# Fitting a minibinder to a bacterial galactosyldiacylglycerol synthase

A tyrosine on a β-strand is the landmark of this site on a bacterial galactosyldiacylglycerol synthase. Its aromatic ring shares the surface with a patch of helical leucines and a loop of three consecutive glutamates. The design began as an 89-residue helical minibinder, and each step made one or more substitutions in the best design so far, called the parent. All structures and outcomes here were computed rather than measured, and real binding may differ.

Target sequence: MIKLKDKDTGLALDSITEEHLKFLVDQLEEESDEDQDYYLNQTTVDLFAAVDGADPALIDVLRKALNGREEMEIVWSRT

Starting binder: QIIEKLRKIFKNSKLLIFLEKLLKQVNKHRHDKKKTRKLIRLILLLIKRAIREQGHEHFHEFVEVLRELAEEFPEAREIIESFIKRIRQ

Backbone model:
């Protein structure tokens, strides 16, 4: 499982699967999964939700993480 | 500039509002190369969607915008040029 945290507060967020992480890396066209910081905003979540093959569970995690904020950064780690 | 070209493409489009918002965030964070690259990737995702929705009608203008972005944000040039190659299909 992949653990997510709010970068600014350090609070733990919901966990995601390896498949969810692969989706995020693929959409952002990153060379690898070594960059563990993701910038997130309402527009980004809406764009991800519109992608074919997007898992609604991942979208729900991201929307809950934003919690009505316009933007945030998340950090992920494998444990 | 970039905004003028986008307005030619997107009259009153919801996508233009999102693009302008992302461009403001890129400019706000321009001294942070890592964040700038991440924000540029989000802009590319939005442009990719706009190209799918509008077809080839404004492809030329999108490429011009992308090249101007690469000039203004050299730290994202490689990402932008790779994207241009993929959409030239």
């Amino acid at each position: 499982m992949i653990k997510l945290k709010d970068k600014d507060t350090g609070l733990a967020l919901d966990s995601i699967t390896e498949e969810h992480l692969k989706f995020l890396v693929d959409q952002l066209e990153e060379e690898s999964d070594e960059d563990q910081d993701y910038y997130l905003n309402q527009t980004t979540v809406d764009l991800f939700a519109a992608v074919d093959g997007a898992d609604p569970a991942l979208i729900d995690v991201l929307r809950k993480a934003l919690n009505g904020r316009e933007e945030m950064e998340i950090v992920w780690s494998r444990t | 500039q970039i905004i003028e070209k986008l307005r030619k493409i997107f009259k009153n489009s919801k996508l233009l509002i999102f693009l302008e918002k992302l461009l403001k965030q890129v400019n706000k964070h321009r001294h942070d190369k890592k964040k700038t690259r991440k924000l540029i990737r989000l802009i590319l995702l939005l442009i990719k969607r706009a190209i799918r929705e509008q077809g080839h009608e404004h492809f030329h203008e999108f490429v011009e915008v992308l090249r101007e972005l690469a000039e203004e944000f050299p730290e994202a040039r490689e990402i932008i040029e790779s994207f241009i190659k993929r959409i030239r299909q």

## The binder's third and fifth helices

Step 1 tried L45I in the binder's third helix, and predicted binding held steady. Isoleucine kept the position hydrophobic while moving the branch closer to the backbone. Neither this variant nor the starting design could be placed reliably on the target, so there were no contacts to compare.

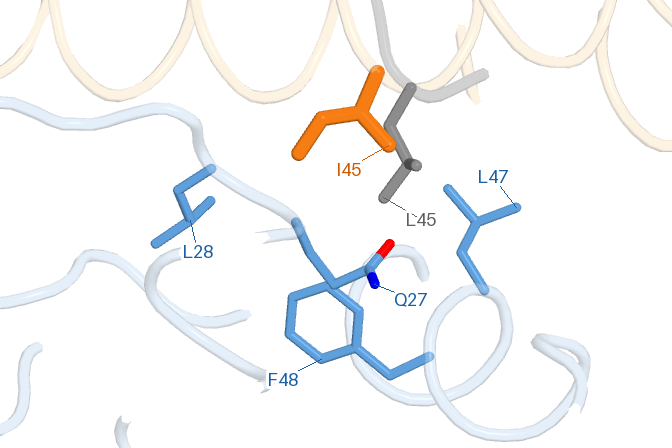
L45I near target Q27, L28, L47 and F48, with the old side chain gray, the new one orange and target residues blue. The close-ups each come from a single predicted structure, whose polar contacts are dashed; the text counts only contacts that most of the models share.

Step 2 made R41D, one turn earlier on that helix, and the binder was probably looser than its parent. The pose stayed uncertain, but trading a positive charge for a negative one could plausibly hurt against such an acidic target.

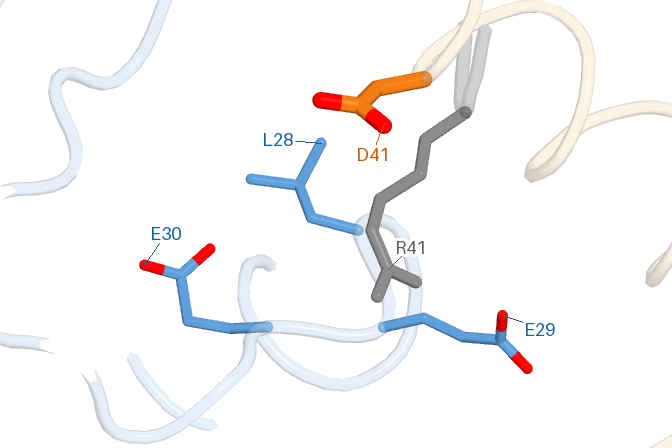
R41D with target L28, E29 and E30.

Step 3, R86W in the binder's fifth helix, came out likely on par with the parent. A large aromatic ring replaced a charged side chain without settling where the binder sat.

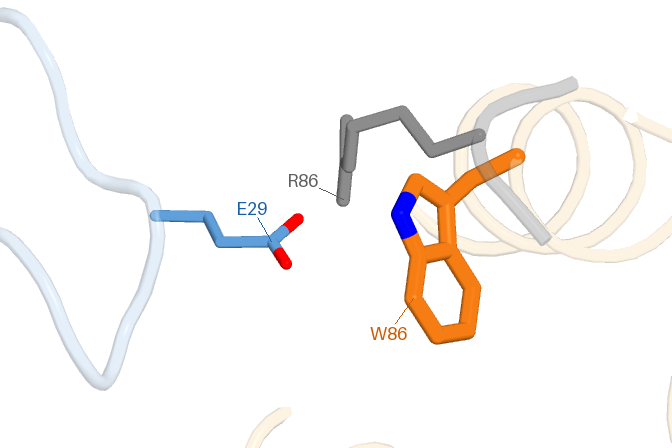
R86W beside target E29.

Step 4 combined R41S, L45D and R86H, and was likely a setback. Removing two arginines and adding an aspartate made the binder less positive, which may have mattered. With no dependable pose and three simultaneous changes, none could be singled out.

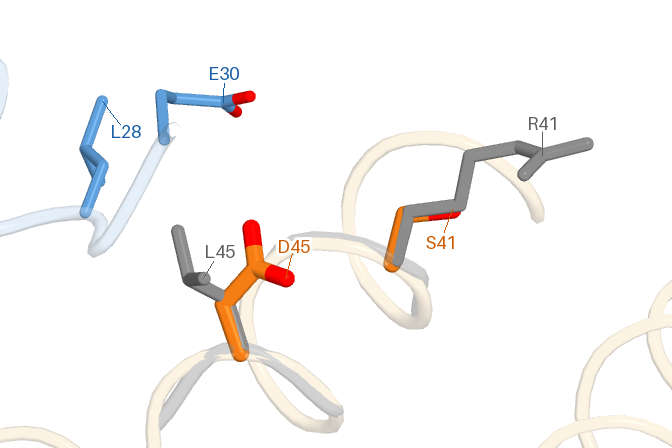
R41S and L45D near target L28 and E30, with the old binder laid onto the new pose.

Under R41E, in step 5, predicted affinity went down. Glutamate reaches farther than aspartate but carries the same charge, so the result echoed R41D. Repulsion remained only an inference, since the binder still had no clear placement.

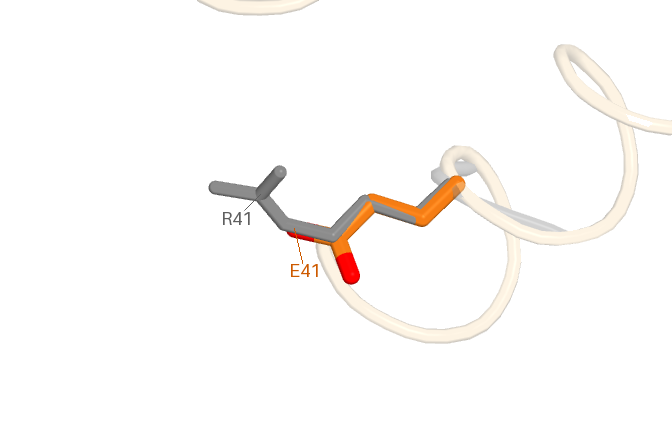
R41E with the old binder laid onto the new pose and no target residue close enough to draw.

In step 6, L45V had a neutral influence on modelled binding. Valine, like isoleucine, exchanged one hydrophobic shape for another and left the pose unresolved. The starting design was still the parent.

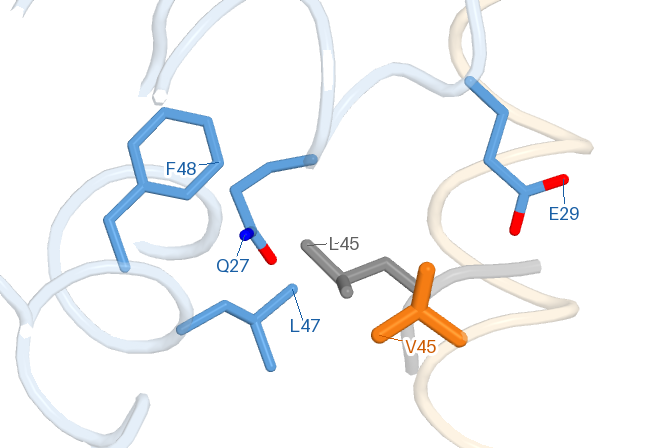
L45V with target Q27, E29, L47 and F48.

## The target's tyrosine strand and glutamate loop

Step 7 tried K8V, I17L and K38Q together, in the binder's first, second and third helices respectively, and predicted binding rose. The complex now had a well-defined pose. Binder Q38 rested against target Y39, the landmark tyrosine, and hydrogen-bonded to its backbone, while binder V8 and L17 made no consistent contact with the target.

A glutamine amide can both donate and accept hydrogen bonds, which suits the exposed backbone of a strand. That made Q38 a tempting explanation, but the other substitutions could have helped by adjusting the binder's fold. All three were carried forward.

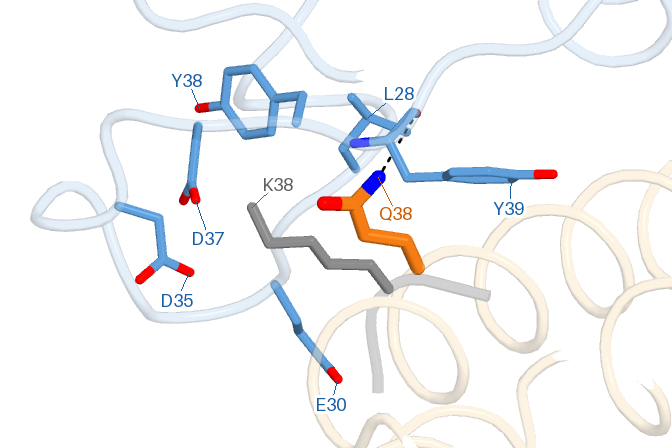
K38Q among target L28, D37, Y38 and Y39.

Step 8 brought R41K, probably indistinguishable from the new parent. The arginine had lain along target L28, E29 and E30, hydrogen-bonding to the backbone of L28. Lysine kept that bond, also reached the backbone of E29 and formed a salt bridge with E30. Either long, positive side chain seemed to suit this acidic stretch, consistent with the earlier setbacks from aspartate and glutamate. Arginine stayed.

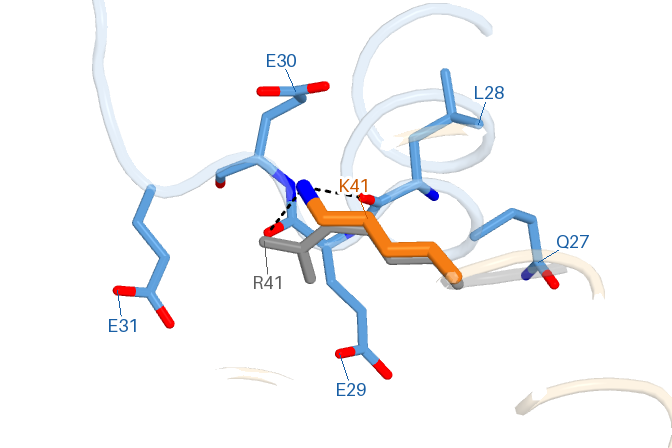
R41K alongside target Q27 through E31.

Step 9, H29W in the binder's second helix, left binding likely level with the parent's. Histidine had touched target Y39 and hydrogen-bonded to both Y39 and E71. Tryptophan preserved the Y39 interactions but simply leaned against E71. Elsewhere, binder K21 met target T43, and binder K35 lost its salt bridge to target E73. The gains and losses may have cancelled, and the substitution was not kept.

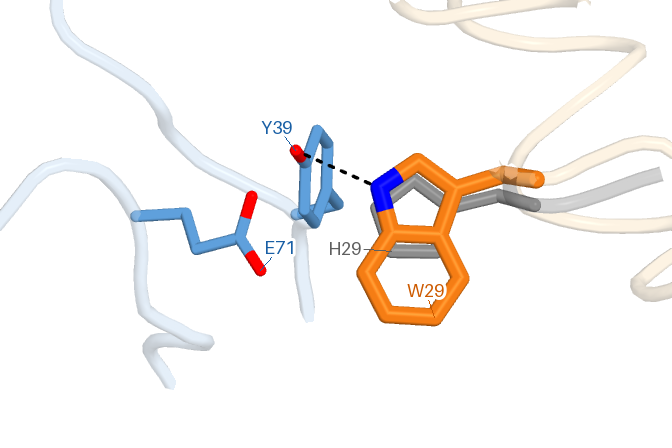
H29W with target Y39 and E71.

L45N, in step 10, was likely an improvement and joined the parent. Local contacts did not explain it, because leucine and asparagine each only grazed target Q27. The differences lay farther away: binder K14 gained packing and a backbone hydrogen bond at target A50, and binder L15 reached target V51. Meanwhile, binder K28 lost its salt bridge to target E71, and binder R41 let go of target L28. A small polar residue may have allowed the binder to sit a little differently.

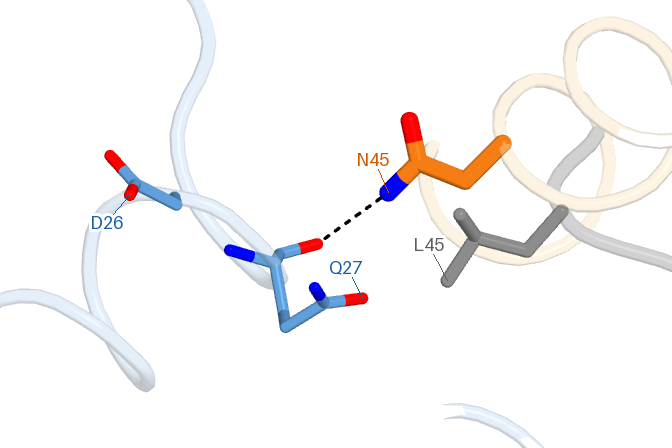
L45N next to target D26 and Q27.

Under K21F, K34R and R86Y, made together in step 11, predicted affinity fell sharply. In the parent, binder K21 on the second helix had touched target T43, K34 on the third had paired with target D37, and R86 on the fifth had paired with target E30. The variant no longer had a trustworthy pose and was dropped. Replacing two positive residues with aromatics may have weakened attraction to the acidic surface, though the blame could not be divided among the three changes.

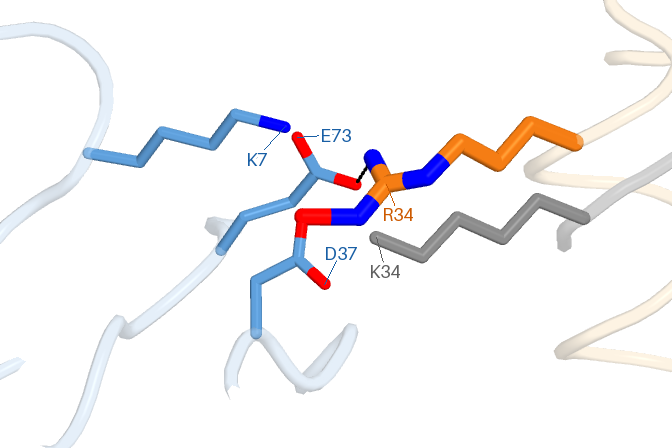
K34R with target K7, D37 and E73.

## In and around the hydrophobic patch

In step 12, L42D in the middle of the binder's third helix strongly disfavored modelled binding. Leucine had nestled against target L28 and T44, whereas aspartate offered only a hydrogen bond to T44. Binder K14 and F18 also lost their hold on target A50 and V51, respectively, although binder Q25 and R41 found new hydrogen bonds. Stripping water from a carboxylate is costly, and this largely nonpolar spot probably gave little in return. Leucine remained.

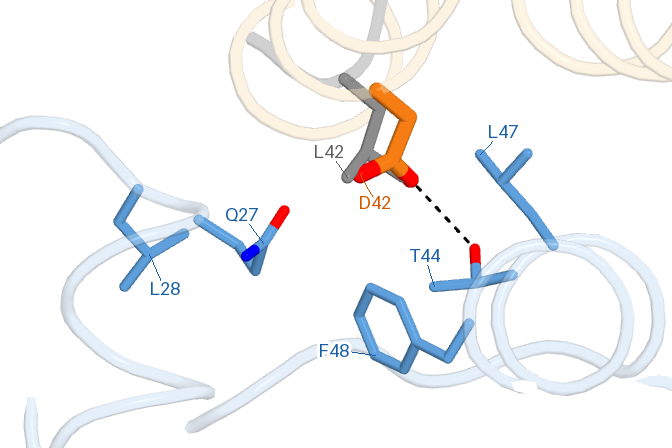
L42D among target L28, T44, L47 and F48.

Step 13 tried L6G in the binder's first helix, and computed binding stayed about the same. Neither residue engaged the target consistently, and the only loss was binder K14's packing against target A50. Glycine generally destabilizes helices, so this result should not be read as a guarantee about folding. The parent was unchanged.

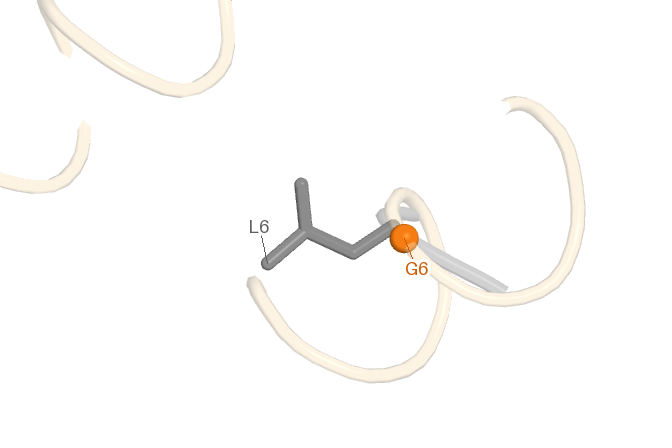
L6G, with no target residue near enough to be drawn.

Step 14 put L39K into the binder's third helix, giving a design probably looser than the parent. Leucine had sat against target Y39, while lysine merely brushed that tyrosine and target N41. New salt bridges joined binder K34 to target E73 and binder K48 to target E29, but binder K14 and L15 lost contact with target A50 and V51. Extra positive charge apparently could not replace a nonpolar partner for the ring, and leucine was retained.

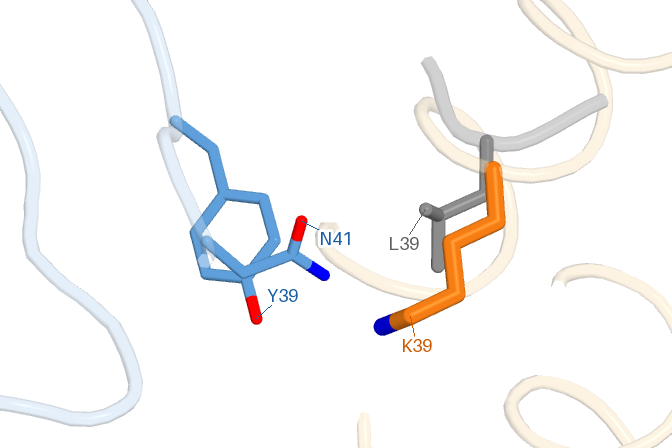
Binder L39K near target Y39 and N41.

Step 15, L15Y at the start of the binder's second helix, produced a likely tighter binder that became the parent. Leucine had touched target V51, and the larger tyrosine lay against target L47 instead. Binder K14 and K34 gained salt bridges to target D52 and E73, respectively, and binder Q38 met target Y38. Some contacts disappeared, including binder F18's with target V51 and binder H29's hydrogen bond to target Y39. The broad ring may have covered the hydrophobic patch better, though the benefit could also have come from the wider rearrangement.

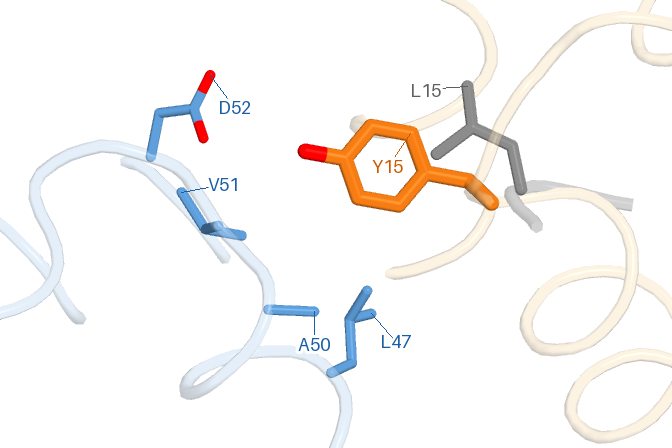
L15Y with target L47, A50, V51 and D52.

## The third helix along target Q27 and L47

Under N45V, in step 16, expected affinity dropped steeply. In the current parent, binder N45 had become well connected, lying against target Q27 and E29 and hydrogen-bonding to E29 and the backbone of D26. Valine, whose side chain cannot form hydrogen bonds, kept only the Q27 contact. Binder S82 also lost its hydrogen bond to target E31, and binder K34 its salt bridge to target E73.

Valine had been a neutral replacement for leucine in step 6, when there was no amide to lose. Together, the results suggested that this position benefited from a polar side chain, and asparagine stayed.

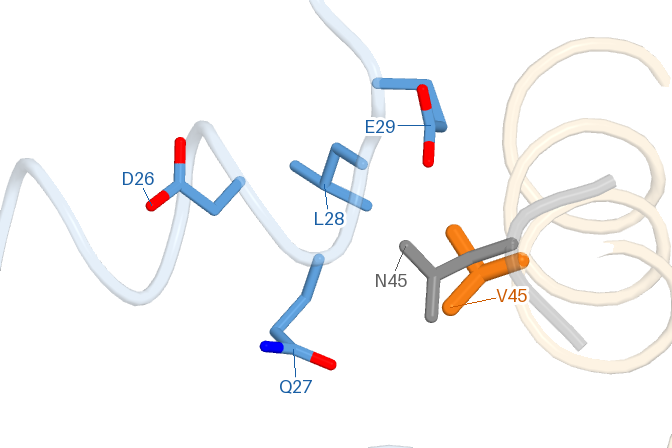
N45V beside target D26, Q27, L28 and E29.

In step 17, L46A at the neighboring binder position weighed heavily against predicted binding and was discarded. Both leucine and alanine touched target L47, so the partner alone did not explain the result. A methyl group buries far less surface, however, and may have supported the helix less well. In keeping with that reading, binder N45 lost its bond to the target D26 backbone, and binder K34 and S82 lost their links to target E73 and E31.

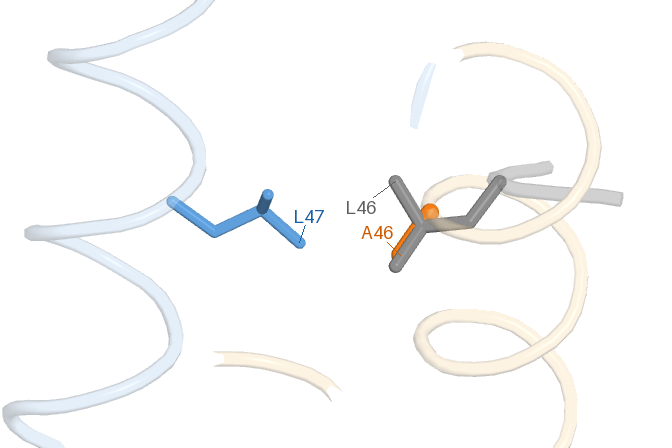
L46A with target L47.

Step 18 tried K35E, L42M and R49Q along the binder's third helix, and modelled binding fell a long way. Binder K35 had formed a salt bridge with target E71. Glutamate kept its contact with target Y39 but lost that bridge and put a negative charge near target E73. Methionine touched the same target residues as binder L42 had, namely L28, T44 and F48. Binder R49 had hydrogen-bonded to target Q27 and rested on target V51, whereas glutamine found no lasting partner. The changes at 35 and 49 both looked unfavorable, but this step could not separate them, and none of the three was kept.

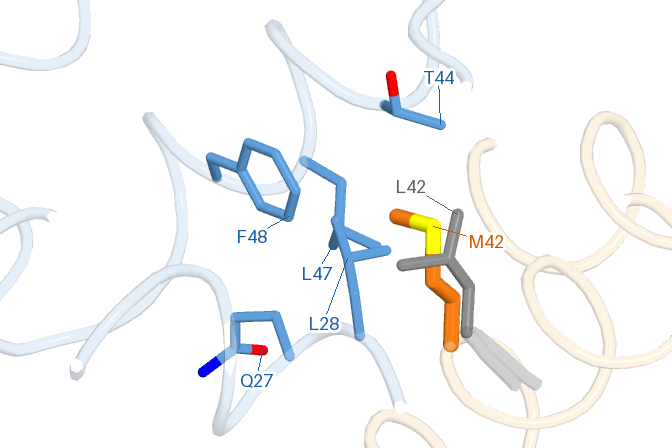
L42M among target L28, T44, L47 and F48.

Step 19 made R49Q alone, and the binder was probably far looser than the parent. The contacts with target Q27 and V51 vanished again. Binder K14 also lost target A50 and D52, and binder Y15 came away from target L47. Arginine's long stem and hydrogen-bonding tip apparently spanned a gap that the shorter, neutral glutamine could not, so it stayed. This substitution was enough for a large predicted loss, although that did not show K35E or L42M to be harmless.

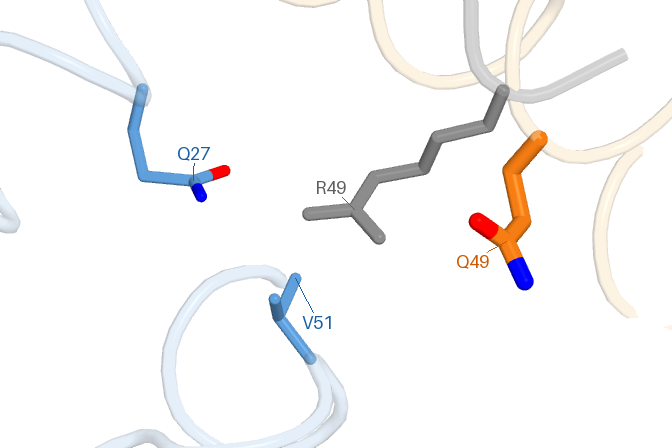
R49Q with target Q27 and V51.

## The interface as a whole

The best design was the one from step 15, carrying K8V, L15Y, I17L, K38Q and L45N. It was predicted to bind far better than the starting design, with a confidently modelled interface.

Final binder: QIIEKLRVIFKNSKYLLFLEKLLKQVNKHRHDKKKTRQLIRLILNLIKRAIREQGHEHFHEFVEVLRELAEEFPEAREIIESFIKRIRQ

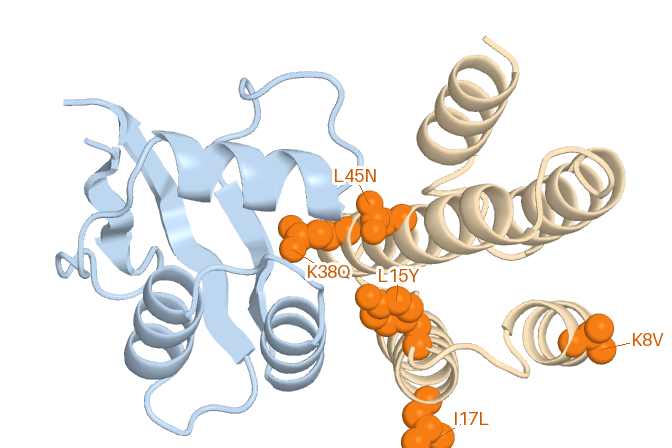
The final complex, with the target pale blue, the binder pale orange and side chains that differ from the start shown as orange spheres.

The predictions favored an interface built around the binder's third helix, with a nonpolar center: L39 against target Y39, L42 against target L28, T44 and F48, and L46 against target L47. The aromatic Y15 and F18 on the binder's second helix extended that cover over target L47.

Around the center, they favored side chains able to form hydrogen bonds. Binder N45 reached target D26 and E29, and the long R49 spanned target Q27 and V51. Binder Q38 engaged the backbone of target Y39, though its contribution was never isolated. At the rim, positive residues matched the target's acids, with binder K14 facing target D52, binder K34 and K35 facing the acidic strands, and binder R41, K48 and R86 along the glutamate loop. Lysine served about as well as arginine at binder position 41.

By these predictions, a binder for this target should avoid an acid at 41 or 42, a lysine at 39, a small side chain at 46, a hydrophobic replacement for the asparagine at 45 and a shorter, neutral one for the arginine at 49. The favored pattern was full-sized hydrophobic residues in the middle, amides facing exposed backbone and positive charge around the edge.